# Shaping a minibinder against a KilA-N domain protein

The target, a bacterial KilA-N DNA-binding domain-containing protein: MTNELIPIQIIENKIFIIRGKKVMIDSDLAQLYEVETRIVNQAIKRNLDRFPQNFMFQVNNEEWQNLRSQFVISSGNYGGRRYLPYVFTEHGVLMLATVLNSQKAIAVSVQIVNAFVKLREMALANKDLSKRVDEIERTLISYARENNTNIEEIFQQLAYLHDITKPKQIGFNAED

The starting binder, 77 residues long: SDGDEARRARMLARYLRLLVRLIERAERDARRRIAALEASDDGDDDERRARIAKYRRLLRTFRRDKRALRRAIRQLQ

The two are predicted to dock like this:
């Protein structure tokens, strides 16, 4: 049995981007929490009022196919699933840990949230690469907007990543 | 630590690979739009040529961007 810290690499490899949000899949969370997915689903069903759509949502077929195509090499076993999975945002991961009410789930959820934050910090750690990435993102967003349609998934994903990577004003919030 | 840095590099490489895939989708869309403009006789010939030239400049930019991203991915591995 491993100690209480999960290697951060395992956690980071299970983070996906859907609807412009960083999310983790229900079965991956169950695996990290060392519980059966059924127990996760039962906890959700008993506490549905704590999981608004911005905490947890079910992916559709198109999102599921796009998700599978992103992780051909390092993906877990997502084949053979009968139902479209639920995915959890950062806040949903914290709420699920609270509902499961275990020290393991709480400790793991903190590690998962830290991994979400570190993805942004890694993008900013190399000034030259960060500047290049920012220019590429702006070009893709501009292209999607000017050409108006067929890259809606691209626009949604980049808009989310762009929001996360921008500095936020602290204490001066009237403008957004 | 060396383990933490290697982990961060792998996650960044995954993000850069996502950007490459998004660029490739935009390239396919731009090529389709050029083909439509070349097949069309509608509108001003000068305007049509200018729009095709704009898409071709974008395709060159996309190609340079992909090369830079792929180089960064190799450096992170």
């Amino acid at each position: 049995m491993t100690n209480e810290l999960i290697p951060i690499q395992i956690i980071e490899n299970k983070i996906f981007i859907i609807r412009g949000k960083k999310v983790m899949i229900d079965s991956d969370l169950a695996q990290l929490y060392e519980v059966e997915t059924r127990i996760v689903n039962q906890a959700i069903k008993r506490n549905l009022d704590r999981f608004p759509q911005n905490f947890m949502f079910q992916v559709n077929n198109e999102e599921w196919q796009n998700l599978r195509s992103q992780f051909v090499i390092s993906s877990g076993n997502y084949g053979g699933r009968r139902y479209l999975p639920y995915v959890f945002t950062e806040h949903g991961v914290l709420m699920l840990a609270t509902v499961l009410n275990s020290q393991k789930a709480i400790a793991v959820s903190v590690q998962i949230v830290n991994a979400f934050v570190k993805l942004r910090e890694m993008a900013l750690a190399n000034k030259d690469l960060s500047k290049r990435v920012d220019e590429i993102e702006r070009t893709l967003i501009s292209y999607a907007r000017e050409n108006n349609t067929n890259i809606e998934e691209i626009f949604q994903q980049l808009a989310y990543l762009h929001d996360i990577t921008k500095p936020k004003q602290i204490g001066f919030n009237a403008e957004d | 630590s060396d383990g933490d840095e290697a982990r961060r590099a792998r996650m960044l490489a995954r993000y850069l690979r996502l950007l490459v895939r998004l660029i490739e989708r935009a390239e396919r869309d731009a090529r389709r739009r050029i083909a439509a403009l070349e097949a069309s006789d509608d509108g001003d010939d000068d305007e049509r040529r200018a729009r095709i030239a704009k898409y071709r400049r974008l395709l060159r930019t996309f190609r340079r961007d992909k090369r830079a991203l792929r180089r960064a991915i190799r450096q992170l591995q």

The binder's two helices lie against a helical part of the target, meeting hydrophobic Leu129, Val133, Ile136, Leu140 and Ile154 and a more polar patch around Tyr143 and Asn147. All structures and outcomes here are computed, not measured.

Residues numbered above 77 are the target's; the rest are the binder's unless marked otherwise. Each design mutates the parent, the best design so far, and its mutations are discarded unless it becomes the new parent.

## The helical face around Ile136 and Tyr143

Asp29 hydrogen-bonds to Tyr143 and Tyr55 to Asn147, while Arg8 has no steady partner. Is Arg8Lys + Asp29Gln + Tyr55Phe worth synthesizing for tighter binding? No, it is predicted to bind far worse. No reliable pose emerges, so contacts cannot identify the cause.

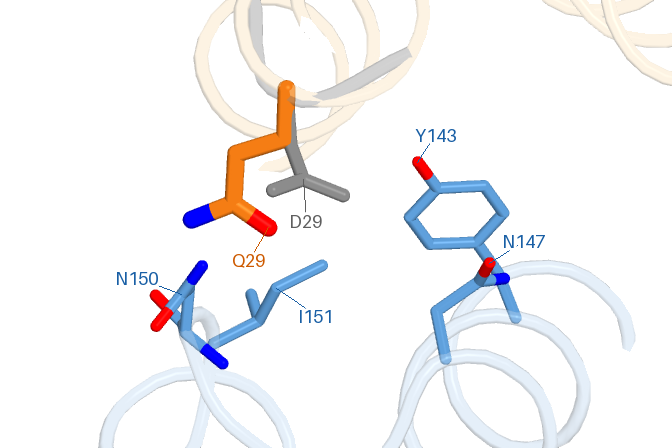
Asp29Gln laid onto the parent's pose near target Tyr143 and Asn147, with the old side chain gray, the new orange and target residues blue. Throughout, dashed lines are the polar contacts of just the one model drawn; the text goes by what most predictions agree on, which may be fewer bonds.

Neither Arg8 nor Arg17 steadily touches the target. Is Arg8Gln + Arg17Gln predicted to strengthen or weaken binding? Neither; it stays about the same. The pose shifts and Gln8 grazes Leu119 and Met122, apparently too lightly to matter.

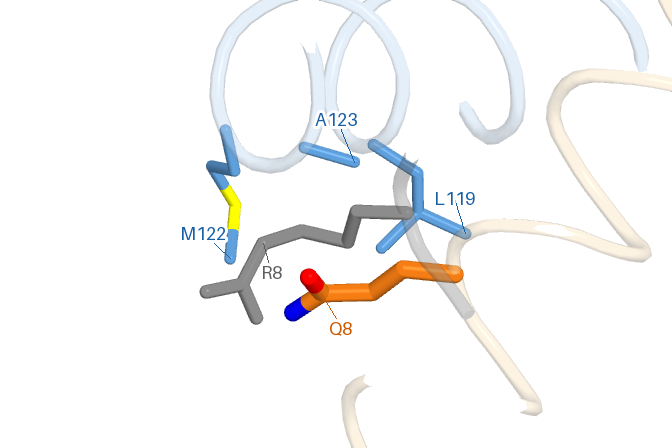
Arg8Gln near target Leu119, Met122 and Ala123.

Ile23 rests against Ile136 and Leu140, whereas Ala9 is free. Does Ala9Glu + Ile23Thr bind more tightly than the parent? No, about as tightly, by prediction. Glu9 finds no partner and Thr23 only brushes that hydrophobic pair, suggesting that snug packing here is not essential.

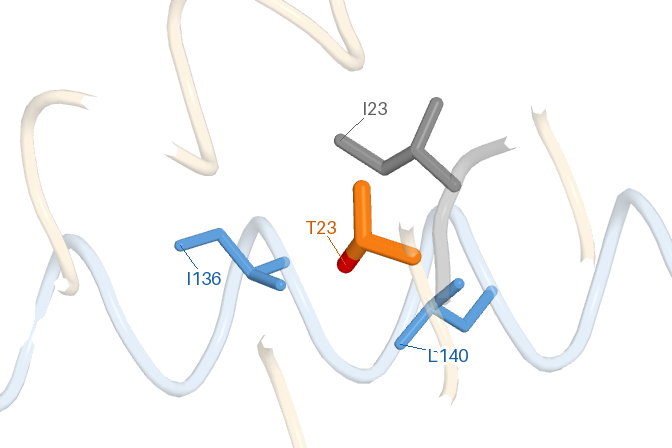
Ile23Thr beside target Ile136 and Leu140.

Asp29 bonds to Tyr143, Leu69 leans on Ile136, and Arg21 lacks a stable contact. Is Arg21Phe + Asp29Asn + Leu69Gln worth making? No, its computed binding is far worse. Its placement is uncertain; losing aspartate's charge or leucine's hydrophobic surface could contribute.

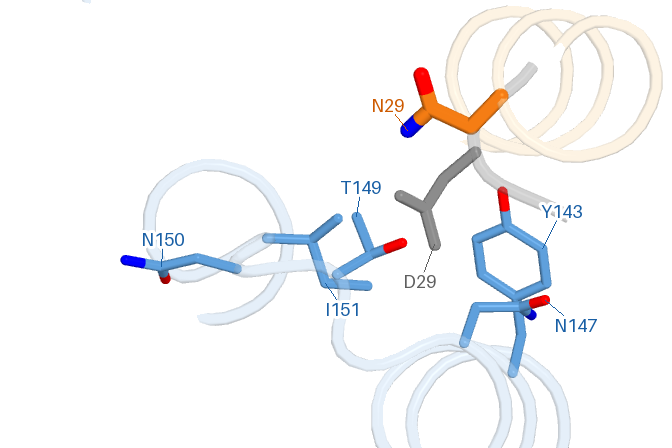
Asp29Asn near target Tyr143, Thr149 and Ile151.

## Along helix 1

Leu22 meets Ile154 and Leu158, while Met11 has no steady contact. Should Met11Leu + Leu22Val strengthen or weaken binding? Neither; predicted binding hardly moves. Leu11 reaches Ile164 and Val22 meets Leu140 and Ile154, plausibly an even trade of hydrophobic contacts.

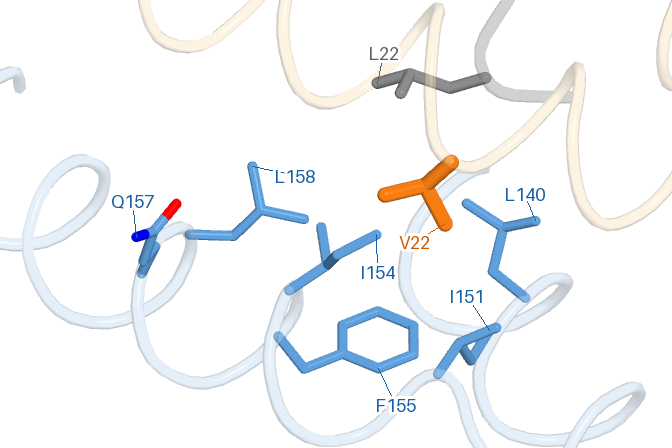
Leu22Val among target Leu140, Ile154 and Leu158.

Arg25 forms a salt bridge with Glu153 and touches Ile154; Arg14 and Arg21 hold nothing steadily. Does Arg14Leu + Arg21Gln + Arg25Gln bind more tightly than the parent? Yes, it is predicted to bind far more tightly, and it becomes the parent.

Leu14 nestles against target Ile15, Ile17 and Leu119. Gln21 hydrogen-bonds to the backbone of target Ile17, Arg19 and Gly20, and Gln25 to that of target Arg19. The gain probably comes from engaging this strand and its loops, with leucine covering hydrophobic side chains and the amides satisfying backbone groups. No single mutation can take the credit.

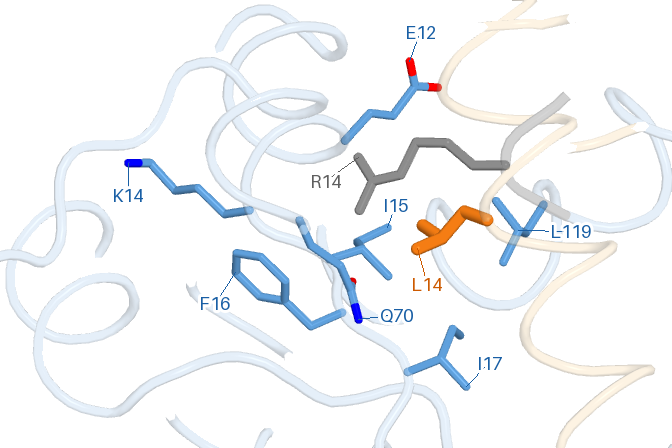
Arg14Leu near target Ile15, Ile17 and Leu119.

Leu14 occupies that hydrophobic patch, Lys54 pairs with Glu146, and Arg32 is free. Is Leu14Tyr + Arg32Lys + Lys54Pro worth synthesizing? No, modelled binding is far worse. Tyr14 bonds to the backbone of target Asn13 and Ile15 but leaves target Ile17 and Leu119. Pro54 loses the salt bridge and may also distort helix 2.

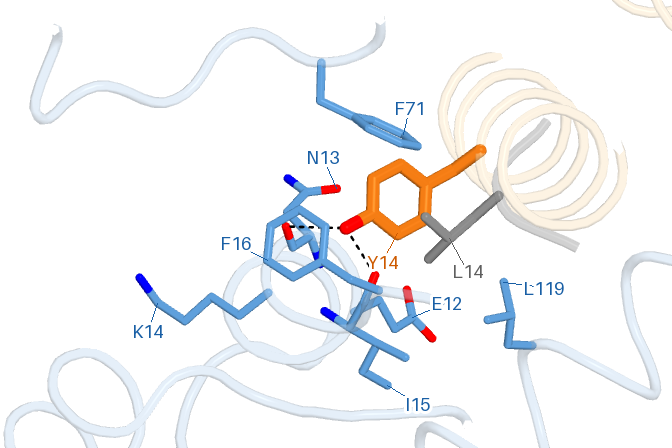
Leu14Tyr near target Asn13, Ile15 and Leu119.

Leu19 touches Val133, Arg33 bonds to the Asn147 backbone, and Lys54 pairs with Glu146. Is Leu19Ile + Arg33Tyr + Lys54Arg predicted to strengthen or weaken binding? To weaken it greatly. With no trustworthy model of the complex, the cause stays open.

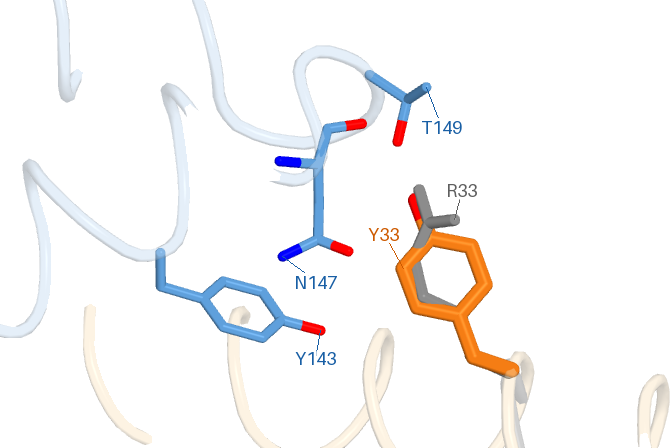
Arg33Tyr laid onto the parent's pose near target Tyr143 and Asn147.

Gln21 bonds to the target backbone, and Leu22 contacts target Gly20, Ile154 and Leu158. Does Gln21Ile + Leu22Glu bind more tightly? No, far less tightly in the prediction. Isoleucine's side chain cannot make those hydrogen bonds, and Gln25 loses its own. Glu22 also places a charge against Leu140 and Phe155, which is probably costly.

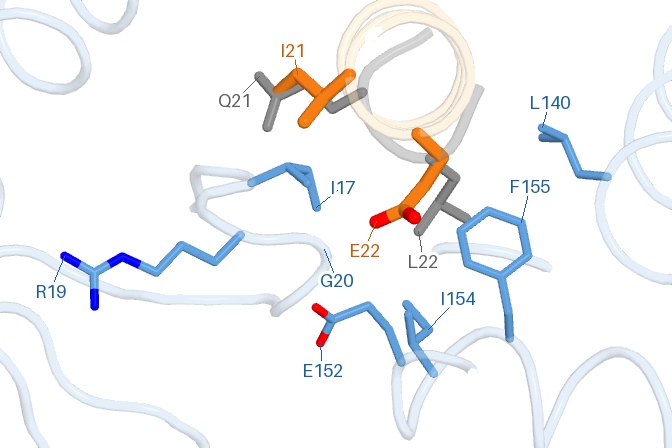
Gln21Ile + Leu22Glu near target Ile17, Gly20, Leu140 and Phe155.

## The edges of the interface

Arg17 skims target Ile17 and Gln70, while Tyr55 lies against Tyr143 and hydrogen-bonds to Asn147. Is Arg17Gln + Tyr55Phe worth making? Likely so: predicted binding improves, and this becomes the parent. Gln17 settles onto target Ile17, and Phe55 keeps the ring's packing without the hydrogen bond. The hydroxyl therefore seems dispensable, though either mutation could supply the gain.

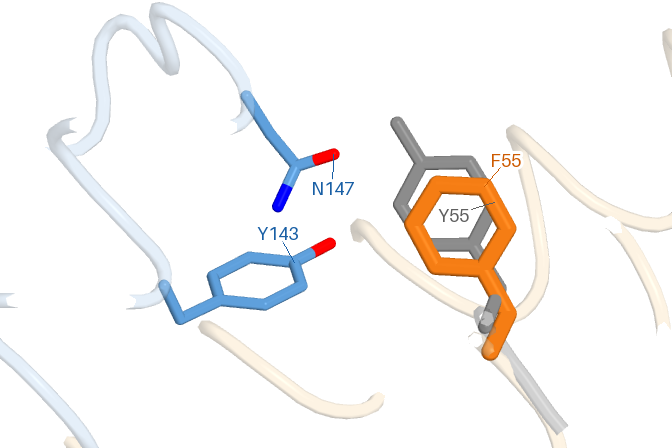
Tyr55Phe beside target Tyr143 and Asn147.

Leu12 touches Ala123, Asn126 and Leu129, Phe62 meets Tyr143, and Asp65 forms a salt bridge with Arg132. Should Leu12Tyr + Phe62Tyr + Asp65Gln strengthen or weaken binding? It is predicted to weaken it sharply. Tyr12 bonds to the Met122 backbone but leaves Leu129, Tyr62 moves to Thr139 and Leu140, and the salt bridge disappears. These losses may outweigh the new bond.

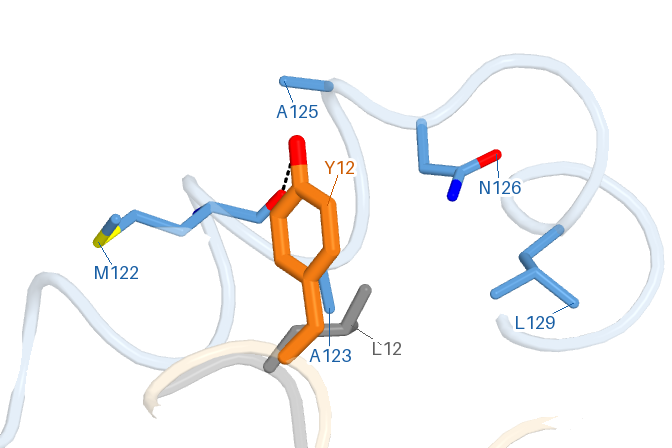
Leu12Tyr near target Met122, Ala123 and Asn126.

Leu14 covers target Ile15, Ile17 and Leu119, and Arg33 holds Asn147. Does Leu14Tyr + Arg33Leu bind more tightly? No, it is expected to bind far less tightly. No dependable pose is found. Both Tyr14 designs and both Arg33 replacements fare badly, hinting that the parent's residues matter, although neither position is tested alone.

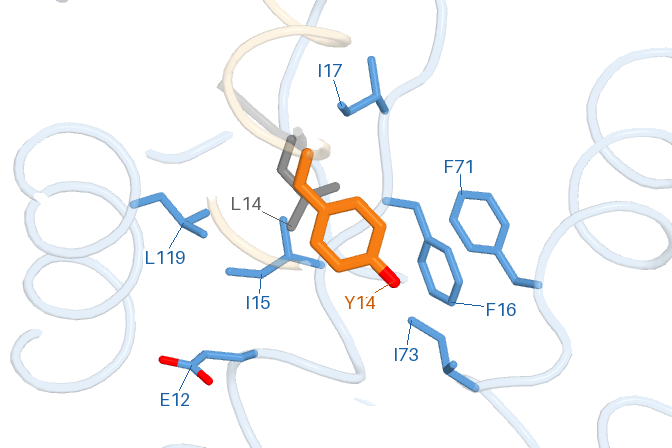
Leu14Tyr near target Ile15, Ile17 and Phe71.

Leu12 contacts Ala123, Asn126 and Leu129, Gln17 touches target Ile17, and Arg64 sits near the like-charged Arg132. Is Leu12Ala + Gln17Leu + Arg64Asn worth synthesizing? Probably, since computed binding improves; it becomes the parent. Ala12 fits against Met122 and Ala123, Met11 gains Lys118, and Leu17 rests on target Ile17. Asn64 makes no steady contact. A better hydrophobic match and less charge repulsion may both help.

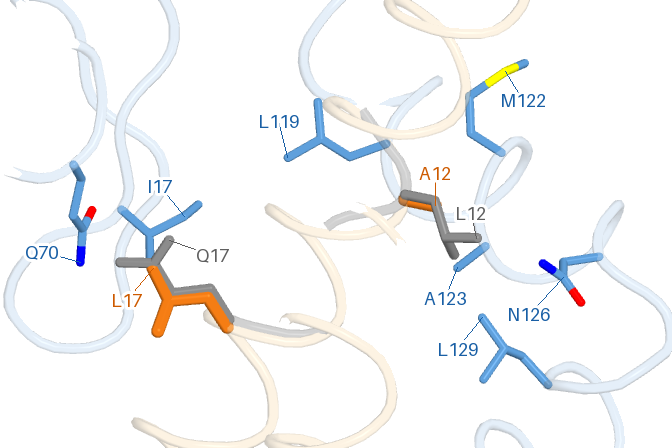
Leu12Ala + Gln17Leu near target Ile17, Met122 and Ala123.

## The core and the Tyr143 patch

Gln21 bonds to the backbone around target Arg19, and Ile23 meets Ile136 and Leu140. Is Gln21Tyr + Ile23Trp predicted to strengthen or weaken binding? To weaken it. Trp23 adds contact with Thr139, but Tyr21 merely lies against target Arg19 and Gly20. Backbone bonds from positions 21 and 25 vanish again, a likely cause.

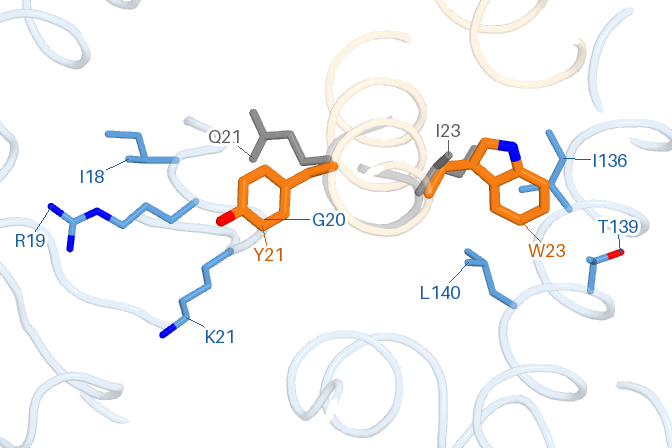
Gln21Tyr + Ile23Trp near target Arg19, Gly20, Ile136 and Leu140.

Met11 touches target Glu12, Ile15, Lys118, Leu119 and Met122. Leu18 lies on target Ile17 and Gly20, and Leu22 on Ile154 and its neighbours. Does Met11Ile + Leu18His + Leu22Trp bind more tightly? No, modelled binding is far weaker. His18 and Trp22 both bond to the backbone of target Gly20, but Ile11 retains only target Glu12 and Met122. Losing methionine's reach may be part of the cost.

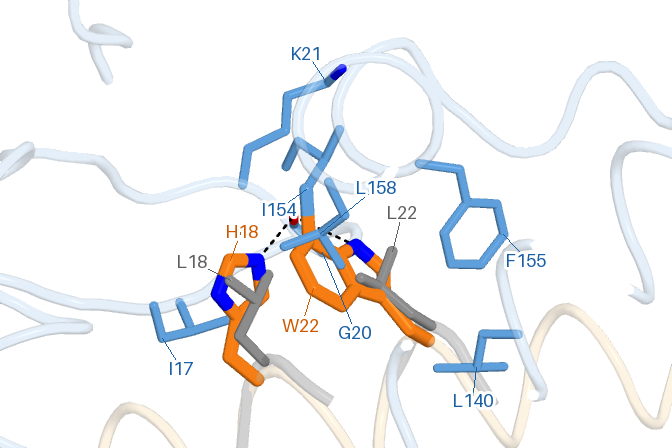
Leu18His + Leu22Trp near target Ile17, Gly20 and Ile154.

Ala30 and Phe55 both contact Tyr143, and Phe55 also meets Asn147. Is Ala30Leu + Phe55Val worth making? Probably not; predicted binding looks unchanged. Val55 loses touch with the target, while Leu30 stays on Tyr143 and Arg33 gains a hydrogen bond to Asn147, perhaps compensating.

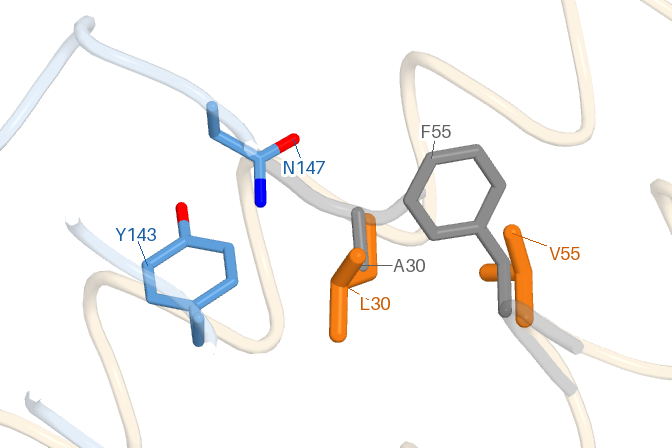
Ala30Leu + Phe55Val beside target Tyr143 and Asn147.

Leu19 touches Val133 and Leu158, Ile23 meets Ile136 and Leu140, and Asp29 bonds to Tyr143 and Thr149. Should Leu19Trp + Ile23Met + Asp29His strengthen or weaken binding? The prediction is much weaker binding. Met23 and His29 keep the old partners, while Trp19 sits among Ile136, Glu137, Leu140 and Leu158. Leu22 loses Leu158, suggesting that the large ring crowds the core.

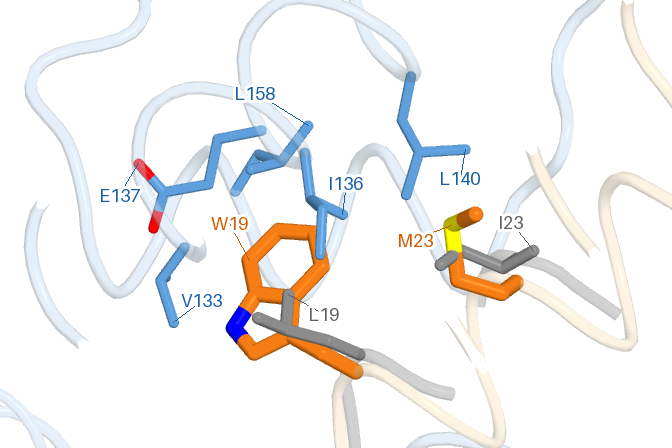
Leu19Trp + Ile23Met near target Val133, Ile136, Leu140 and Leu158.

Asp29 bonds to Tyr143 and Thr149, and Asp65 rests on Ile136. Does Asp29His + Asp65His bind more tightly than the parent? No, about as tightly, by computation. His29 preserves both bonds and His65 adds Glu135, while Arg33 and Lys54 lose their partners. This tolerance of His29 points toward position 19 or 23 as the previous design's problem.

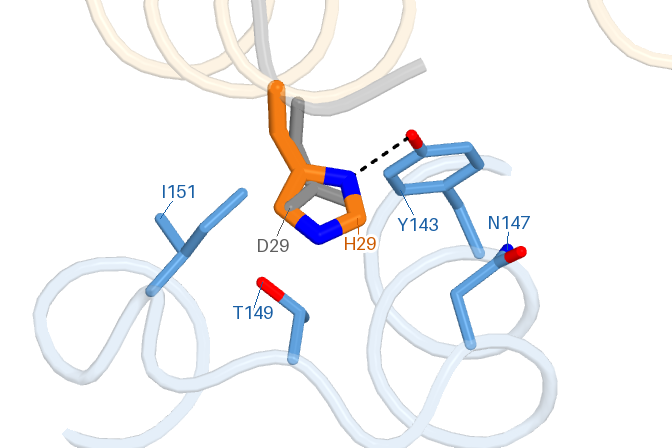
Asp29His near target Tyr143, Thr149 and Ile151.

## The whole interface

The best design carries Leu12Ala + Arg14Leu + Arg17Leu + Arg21Gln + Arg25Gln + Tyr55Phe + Arg64Asn. It is predicted to bind far better than the start, with a confidently modelled interface.

Its sequence: SDGDEARRARMAALYLLLLVQLIEQAERDARRRIAALEASDDGDDDERRARIAKFRRLLRTFRNDKRALRRAIRQLQ

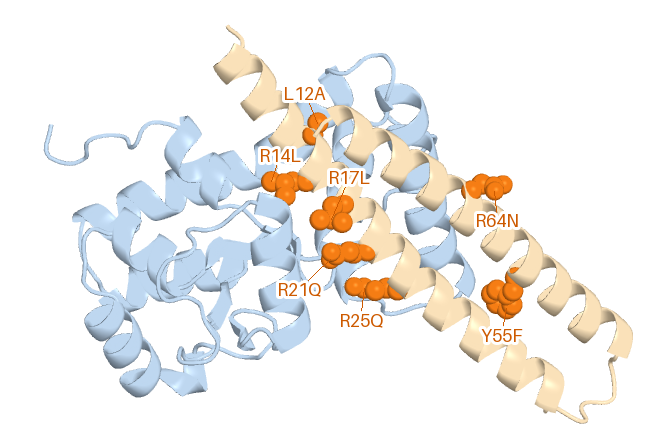
The final complex, with the target pale blue, the binder pale orange and side chains that differ from the start as orange spheres.

The predictions favor a binder whose first helix spans both the target's helices and the strand around target Ile17. On the strand side, they favor flexible or aliphatic hydrophobic residues (Met11, Leu14, Leu17 and Leu18), with Gln21 and Gln25 hydrogen-bonding to the target backbone. On the helical side, they favor leucine-sized hydrophobic residues at 19 and 22, with valine tolerated at 22, and aspartate or histidine at 29 to bond with Tyr143. Small Ala12 and neutral Asn64 suit the edges, while Arg33, Phe55 and Phe62 meet the Tyr143 and Asn147 patch.

Because mutations come in groups, the warnings are inferences. The predictions argue against tyrosine at 14, tryptophan at 19, charge or great bulk at 22, proline within helix 2, and hydrophobic or aromatic replacements for Gln21 or Arg33.